The target is a bacterial FCP1 homology domain-containing protein.

Target sequence: MQTIELSPLSKAWLIDIDGTIFQHNGYLNGADQLLPGVAEFFNDLPSTDKIILLTARRQQFKDSTLAALTHHGIRYDSVLFDMPLGERILINDTKPSGLQTAYAINVARDAGLGQISAALKIVDK

Starting nanobody, numbered sequentially along the chain: EVQLVESGGGTVQPGGSLRLSCEVSGTDFKILYNGWDRQAPGKQRELVATIFTNGNTYYADSVKGRFAISRDKDKNTVYLEMNNLKPEDTAVYYCDVFIKDIPDDDDSYSWGQGTQVTVSS

The predicted pose of the binder on its target:
């Protein structure tokens, strides 16, 4: 994965749950298990950044999912349930300075977030 | 590929009962759970009931105590028993299934064509 250079501005993070922060579909066979590097990734995010979690889990799993997030110490501002299984597409305008404001990152299922943490760099832009 | 065919809808007076059926067929998938959704005119589709492979069930608050979901594994059929029906239960009812698609080893939802339930005096 190549380096992703970001500004120091406060950011909005849109993060998947199954296969990204928790072992894919672990909730269907038992308790949710946190993936490698996820706790570190979330702990490094500035408190001014906003975190929105996205999941295809439906409403019958809402309470147990929120409980699992709390149990594992995962910070979030919102969780969007009932997401479709297809692509998640971010559309945003560039700033007049030319700053790119939309990024999309695919991680391998269940690999965790260590490679993302290593690839992100804050630069003065 | 999975196919779902609902039946058993109809018109009933308030307080009446209906039994919906959903036959699940096809190849190359593993069922993770079955359920029923409904969509009333002008409203979003909502989850009604779920049955898991271990036999556990889930019900939306609006139907809890009145509806019962069950599965006949021999017929590969899911049922929704609806009792004490109210006008607000009027909707198209969709059988759904959450599967693992065996060729792709990935999750998928499938829904049937729906069956109309109308509760009116």
């Amino acid at each position: 994965m190549q380096t992703i250079e970001l500004s120091p501005l406060s950011k909005a993070w849109l993060i998947d749950i199954d296969g990204t922060i928790f072992q894919h579909n672990g909730y269907l066979n038992g308790a949710d298990q946190l993936l490698p590097g996820v706790a570190e990734f979330f702990n490094d995010l500035p408190s001014t950044d906003k975190i929105i979690l996205l999941t295809a889990r439906r409403q019958q799993f809402k309470d147990s999912t929120l409980a699992a997030l709390t149990h594992h110490g995962i910070r979030y501002d919102s969780v969007l349930f009932d997401m479709p299984l297809g692509e998640r597409i971010l559309i945003n305008d560039t700033k007049p300075s030319g700053l790119q404001t939309a990024y999309a990152i695919n991680v391998a299922r269940d690999a965790g977030l260590g490679q993302i943490s290593a690839a992100l760099k804050i630069v003065d832009k | 590929e999975v196919q779902l065919v609902e039946s058993g809808g109809g018109t009933v007076q308030p307080g009446g009962s209906l039994r919906l059926s959903c036959e699940v067929s096809g190849t190359d998938f593993k069922i993770l759970y079955n359920g029923w959704d409904r969509q009333a005119p002008g409203k979003q589709r909502e989850l009604v009931a779920t049955i898991f492979t271990n036999g556990n069930t889930y019900y939306a608050d609006s139907v809890k105590g009145r509806f019962a979901i069950s599965r006949d594994k021999d017929k590969n059929t899911v049922y929704l028993e609806m009792n004490n029906l109210k006008p607000e239960d009027t909707a198209v009812y969709y059988c759904d299934v959450f599967i693992k698609d065996i060729p792709d080893d990935d999750d998928s939802y499938s829904w049937g064509q729906g069956t109309q339930v109308t509760v009116s005096s």

All structures and binding outcomes here are computational estimates, and none has been measured.

The first candidate, D101->W + Y109->L in CDR3, is predicted to bind more tightly than the start. Neither residue at 101 holds a steady contact, and leucine only grazes target R58 and L85, where tyrosine packed. Elsewhere, binder F98 now rests on target L28, and binder D105 forms a salt bridge with target R109. The gain may therefore come from the loop resettling, though neither swap can be credited alone. Both carry forward.

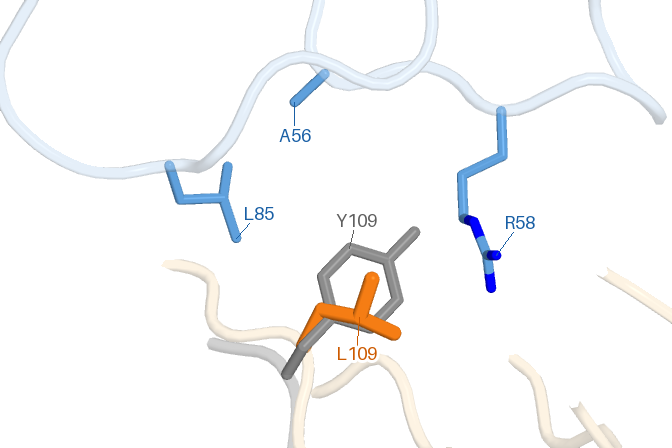
Y109->L beside target A56, R58 and L85, with the old side chain gray, the new one orange and target residues blue. Throughout, dashed lines are the polar contacts of just the one model drawn; the text counts only contacts that most of the models share.

With Y33->R + S108->A, predicted binding is greatly reduced, and the model finds no reliable complex. CDR1's Y33 lay against target F61, while CDR3's S108 only brushed target L85. Trading an aromatic ring for a charge beside phenylalanine is the likelier culprit, though the pairing leaves that open.

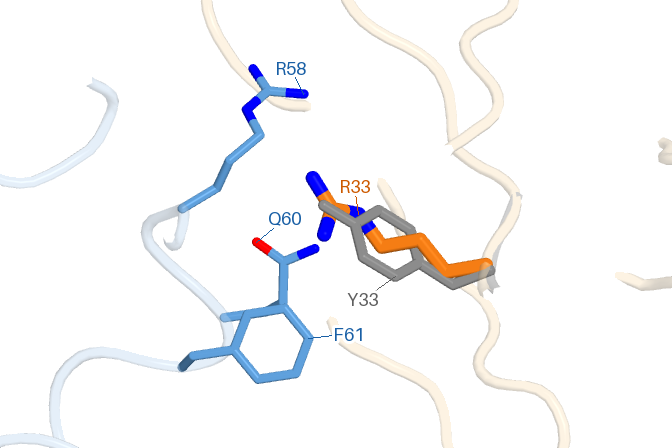
Y33->R laid onto the earlier design's pose, near target R58, Q60 and F61.

F52->L + Y58->Q, both in CDR2, leaves predicted binding essentially unchanged. Leucine keeps phenylalanine's contact with target F61 but not with Q60, while glutamine takes over tyrosine's packing on Q60. Binder Y33 gains target L28, and binder D106 loses its salt bridge to target R109. These changes may offset each other, and the pair is not kept.

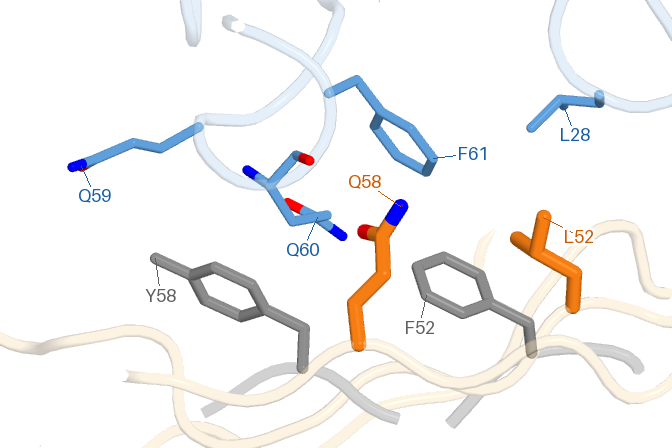
F52->L + Y58->Q with target L28, Q59, Q60 and F61.

At the same positions, F52->K + Y58->T weakens the modelled interaction. Lysine leaves target Q60 and F61 to pack on L28 and hydrogen bond with the Y27 backbone, and threonine hydrogen bonds to Q60. Binder Y33 again gains target L28, but binder T50 loses its hydrogen bond to Q60 and the D106 salt bridge goes. The new polar contacts apparently cannot cover the losses.

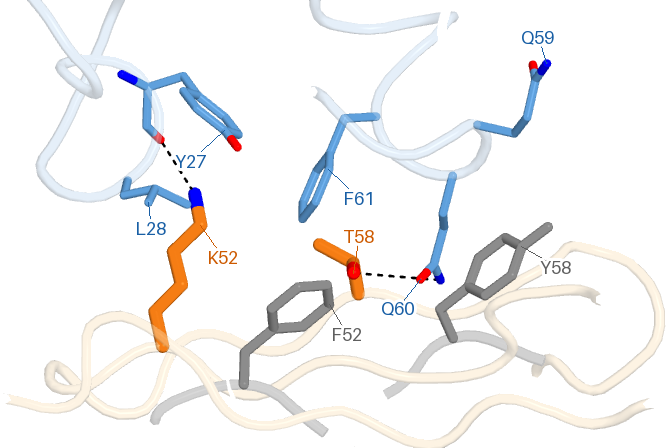
F52->K + Y58->T with target Y27, L28, Q59, Q60 and F61.

F52->W + D105->L is predicted to bind far more weakly, with no dependable placement on the target. Tryptophan could crowd the space by target Q60 and F61, and leucine cannot make the salt bridge that CDR3's D105 had with target R109. Either could be responsible.

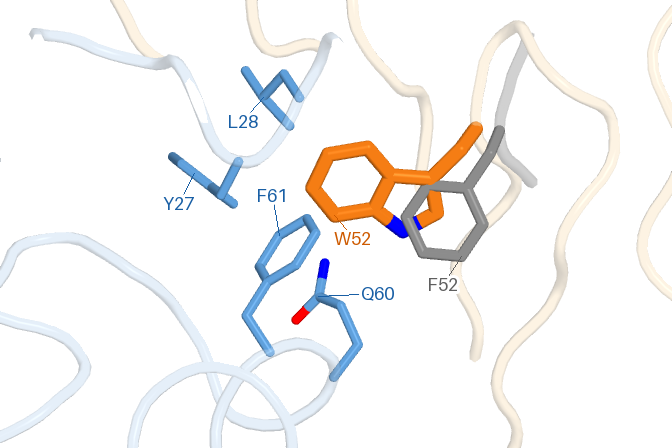
F52->W laid onto the earlier design's pose, near target Y27, L28, Q60 and F61.

Next comes Y33->A + D107->S, and predicted binding falls sharply, leaving the arrangement uncertain. Alanine removes the ring that met target F61. Serine is shorter than CDR3's D107 and may not reach its hydrogen bonding partners, target H24 and N25.

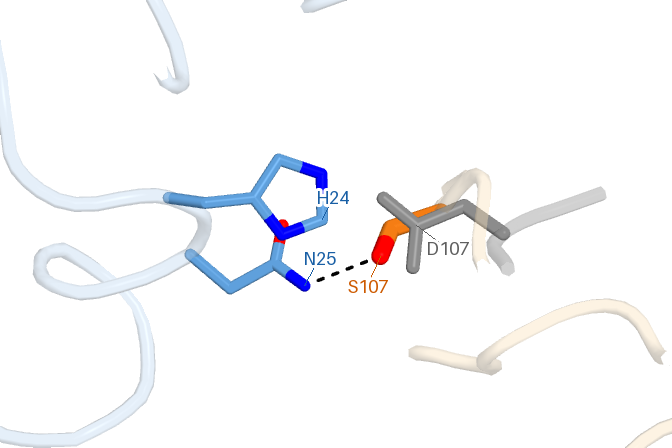
D107->S beside target H24 and N25.

For F52->Y + S108->D, the modelled interaction is much weaker and no convincing complex emerges. Tyrosine adds a hydroxyl to the ring that packed on target Q60 and F61, while aspartate puts a charge near the hydrophobic target L85. Both could be costly to bury.

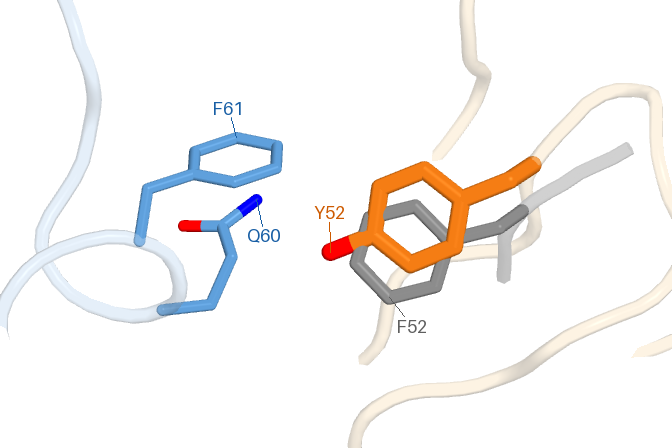
F52->Y beside target Q60 and F61.

Y58->I + D105->S greatly reduces predicted binding, and the nanobody's position becomes unclear. Isoleucine offers less surface than the tyrosine that packed on target Q60, and serine lacks the charge that paired with target R109.

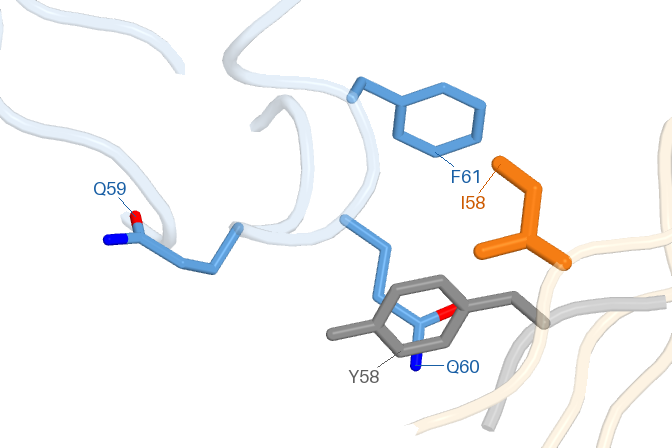
Y58->I near target Q59, Q60 and F61.

With D107->T + L109->Y, the candidate is expected to bind much more weakly, and its docking cannot be trusted. Short, branched threonine may miss target H24 and N25. Tyrosine packed on target R58 and L85 in the starting design, which makes threonine the more natural suspect, although the loop now also contains W101.

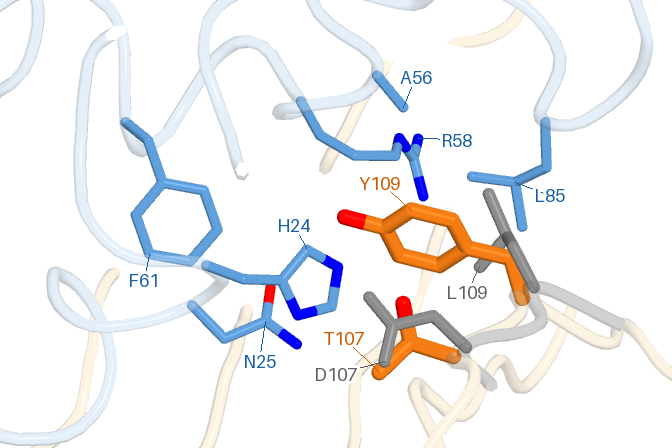
D107->T + L109->Y with target H24, N25, A56, R58, F61 and L85.

Y58->I alone reduces predicted binding. Isoleucine still packs on target Q60, but binder F52 loses its contact with that residue, suggesting a looser CDR2 fit in this background. The drop is milder than when D105->S came with it.

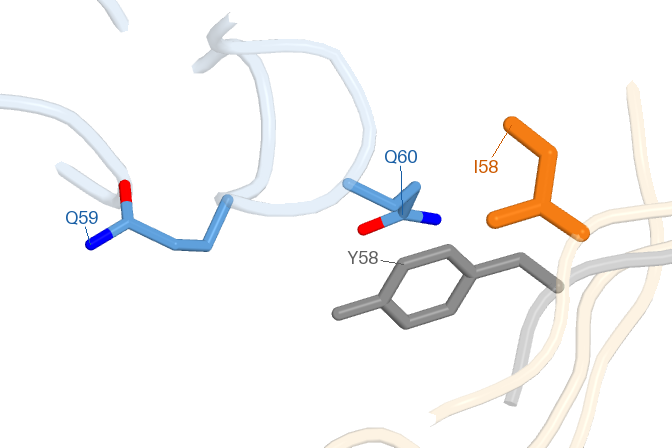
Y58->I beside target Q59 and Q60.

After D107->N, predicted binding is about the same. Asparagine has nearly the shape of aspartate and keeps the hydrogen bonds to target H24 and N25, so geometry seems to matter more than charge here. The best design so far retains D107.

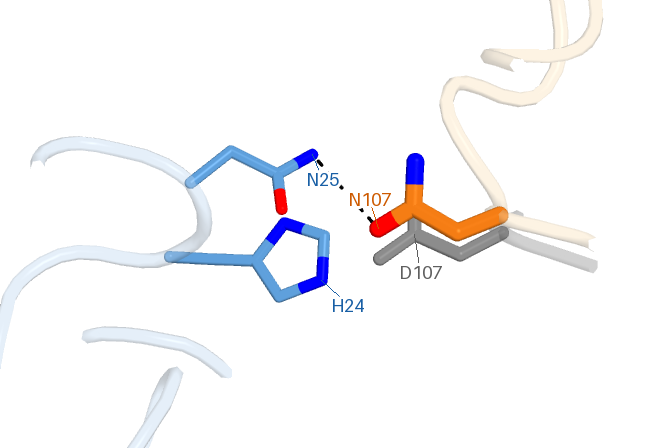
D107->N beside target H24 and N25.

K100->Q in CDR3 also makes no real difference to the modelled interaction. Lysine had no steady contact, and glutamine just skims target H24. Binder D105 and D106 both lose their salt bridges to target R109, so those bridges look dispensable here. The swap is not kept.

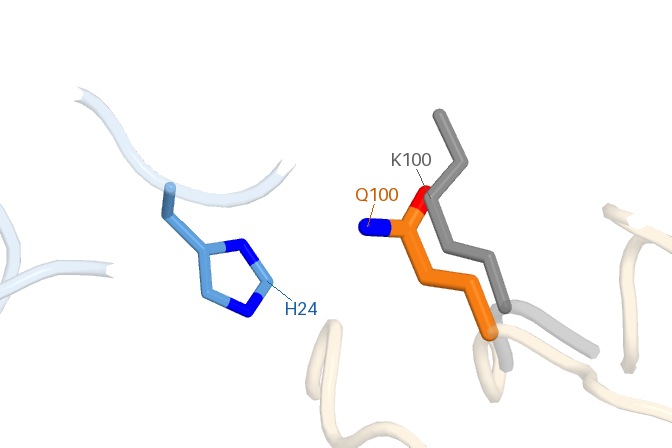
K100->Q beside target H24.

F52->W + D107->Y makes the modelled interaction far weaker, with no well-defined complex. Both swaps add bulk, one where phenylalanine fitted against target Q60 and F61, the other where a compact side chain bonded to H24 and N25. Crowding is plausible at either site.

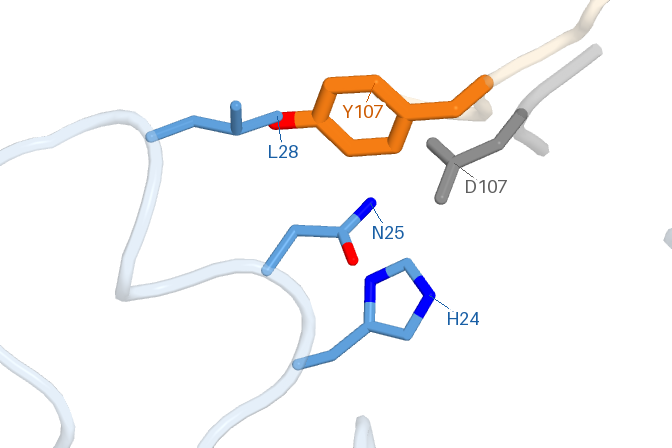
D107->Y near target H24, N25 and L28.

Combining Y58->I + D107->N cuts predicted binding severely, and the model cannot settle on a binding mode. Separately, each swap preserved its own contacts, with target Q60 and with H24 and N25 respectively, and only isoleucine carried a cost. Those contacts do not explain so large a drop.

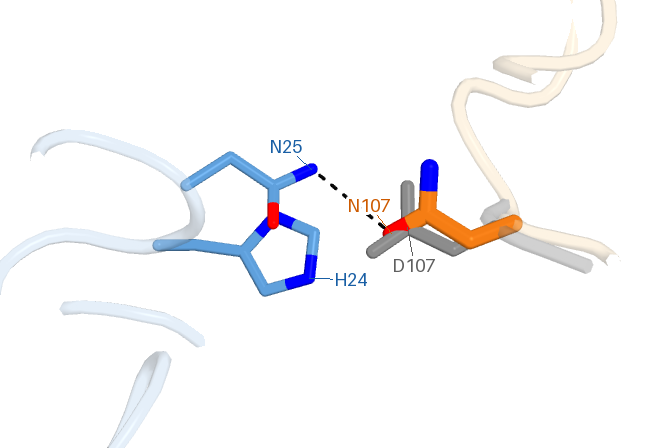
D107->N with target H24 and N25.

The candidate with D106->G + L109->A, both in CDR3, is predicted to bind far more weakly and has no reliable orientation. Glycine removes the salt bridge to target R109, and alanine shrinks a light contact with target R58 and L85. Since that bridge has vanished before at little apparent cost, added loop flexibility or lost packing may matter more.

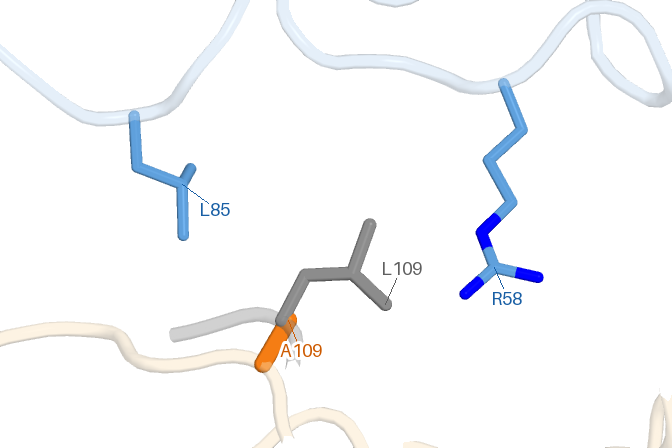
L109->A near target R58 and L85.

Predicted binding is reduced by F52->Y + S108->T. Tyrosine keeps target F61 but loses Q60, and threonine brushes target L85 much as serine did. Framework L47 also lets go of target R58, and the D106 salt bridge disappears. The outcome is milder than with F52->Y + S108->D, suggesting that position 108 tolerates a neutral residue better than an acidic one.

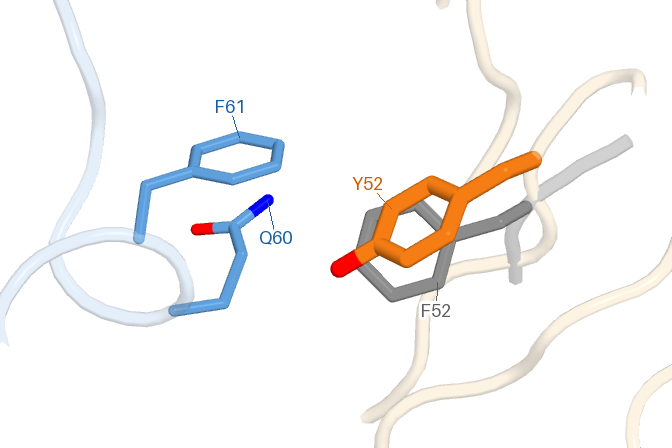
F52->Y with target Q60 and F61.

F52->L on its own strengthens the modelled interaction. Leucine gives up target Q60, keeps F61 and picks up L28, which binder Y33 now reaches too. The gain comes despite binder L47 leaving target R58 and D106 losing its salt bridge. A smaller nonpolar side chain plausibly lets this region sit better against the target's hydrophobic L28 and F61. L52 joins W101 and L109 in the best design so far.

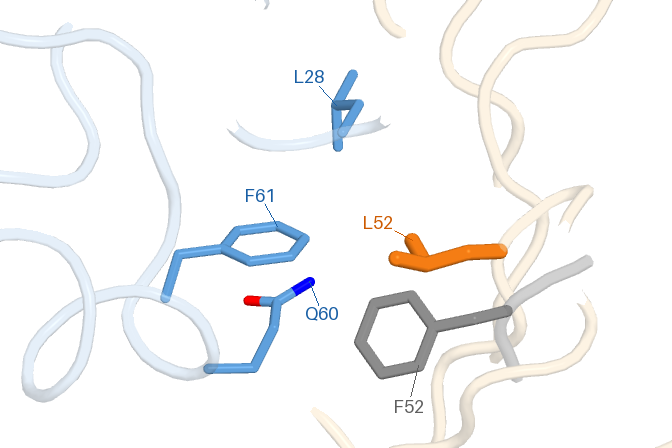
F52->L with target L28, Q60 and F61.

On that background, Y58->I + K100->Q improves predicted binding, and both swaps are kept. Isoleucine packs on target Q60 and F61, as tyrosine did beside L52, while glutamine lightly touches target H24 and R109, where lysine had no steady partner. Binder L47 regains target R58 and adds Q59. With F52 present, these swaps were separately unfavorable and neutral, so the benefit seems to depend on L52, on their combination, or on both.

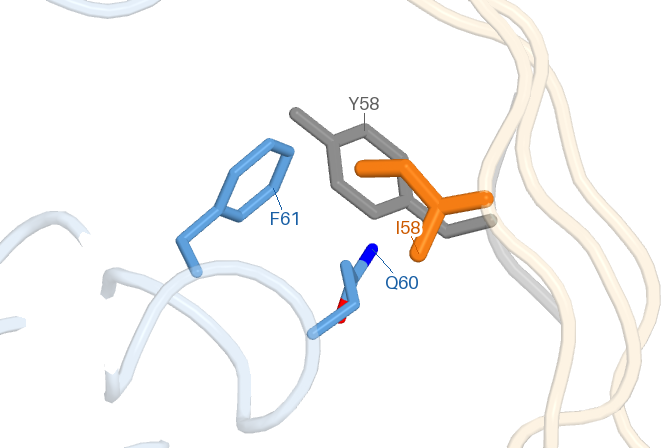
Y58->I with target Q60 and F61.

The best design overall carries F52->L + Y58->I + K100->Q + D101->W + Y109->L. It is predicted to bind far more tightly than the start, with a confidently modelled interface.

Final sequence: EVQLVESGGGTVQPGGSLRLSCEVSGTDFKILYNGWDRQAPGKQRELVATILTNGNTIYADSVKGRFAISRDKDKNTVYLEMNNLKPEDTAVYYCDVFIQWIPDDDDSLSWGQGTQVTVSS

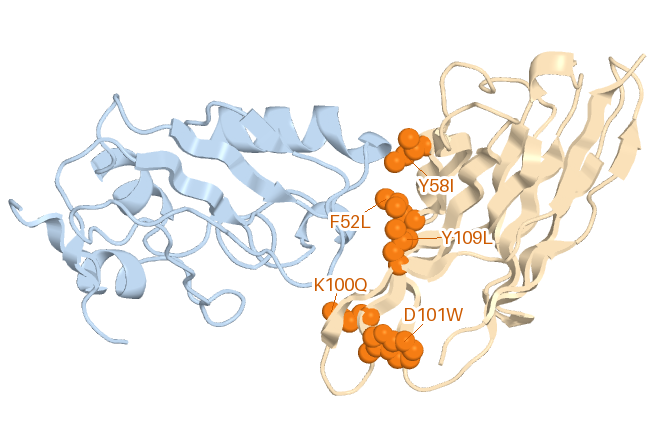
The whole final complex, with the target pale blue, the binder pale orange and side chains that differ from the start shown as orange spheres.

The predictions favor nonpolar coverage of target L28 and F61. Binder L32, Y33 and F98 meet L28, while Y33, L52 and I58 meet F61. Leucine is the best-supported choice at 52, and isoleucine at 58 is favored only alongside L52 and Q100. Target R58 takes salt bridges from binder D37 and D96, with L47 and L109 packed against it, and target Q60 hydrogen bonds to binder T50. The D37, D96 and T50 contacts appear in both the starting and final designs, but those positions were never varied.

In CDR3, the models favor a compact hydrogen bonding side chain at 107 for target H24 and N25, with aspartate the safer choice over asparagine. Salt bridges to target R109 appear optional, and the final design holds it mainly through the backbone of binder D105.

The predictions argue against replacing Y33, putting lysine or larger aromatics at 52, using serine, threonine or tyrosine at 107, or adding an acid at 108. Replacing D105, or trimming 106 and 109 together, also fares poorly. All of these warnings come from paired swaps, so none pins the blame on a single residue.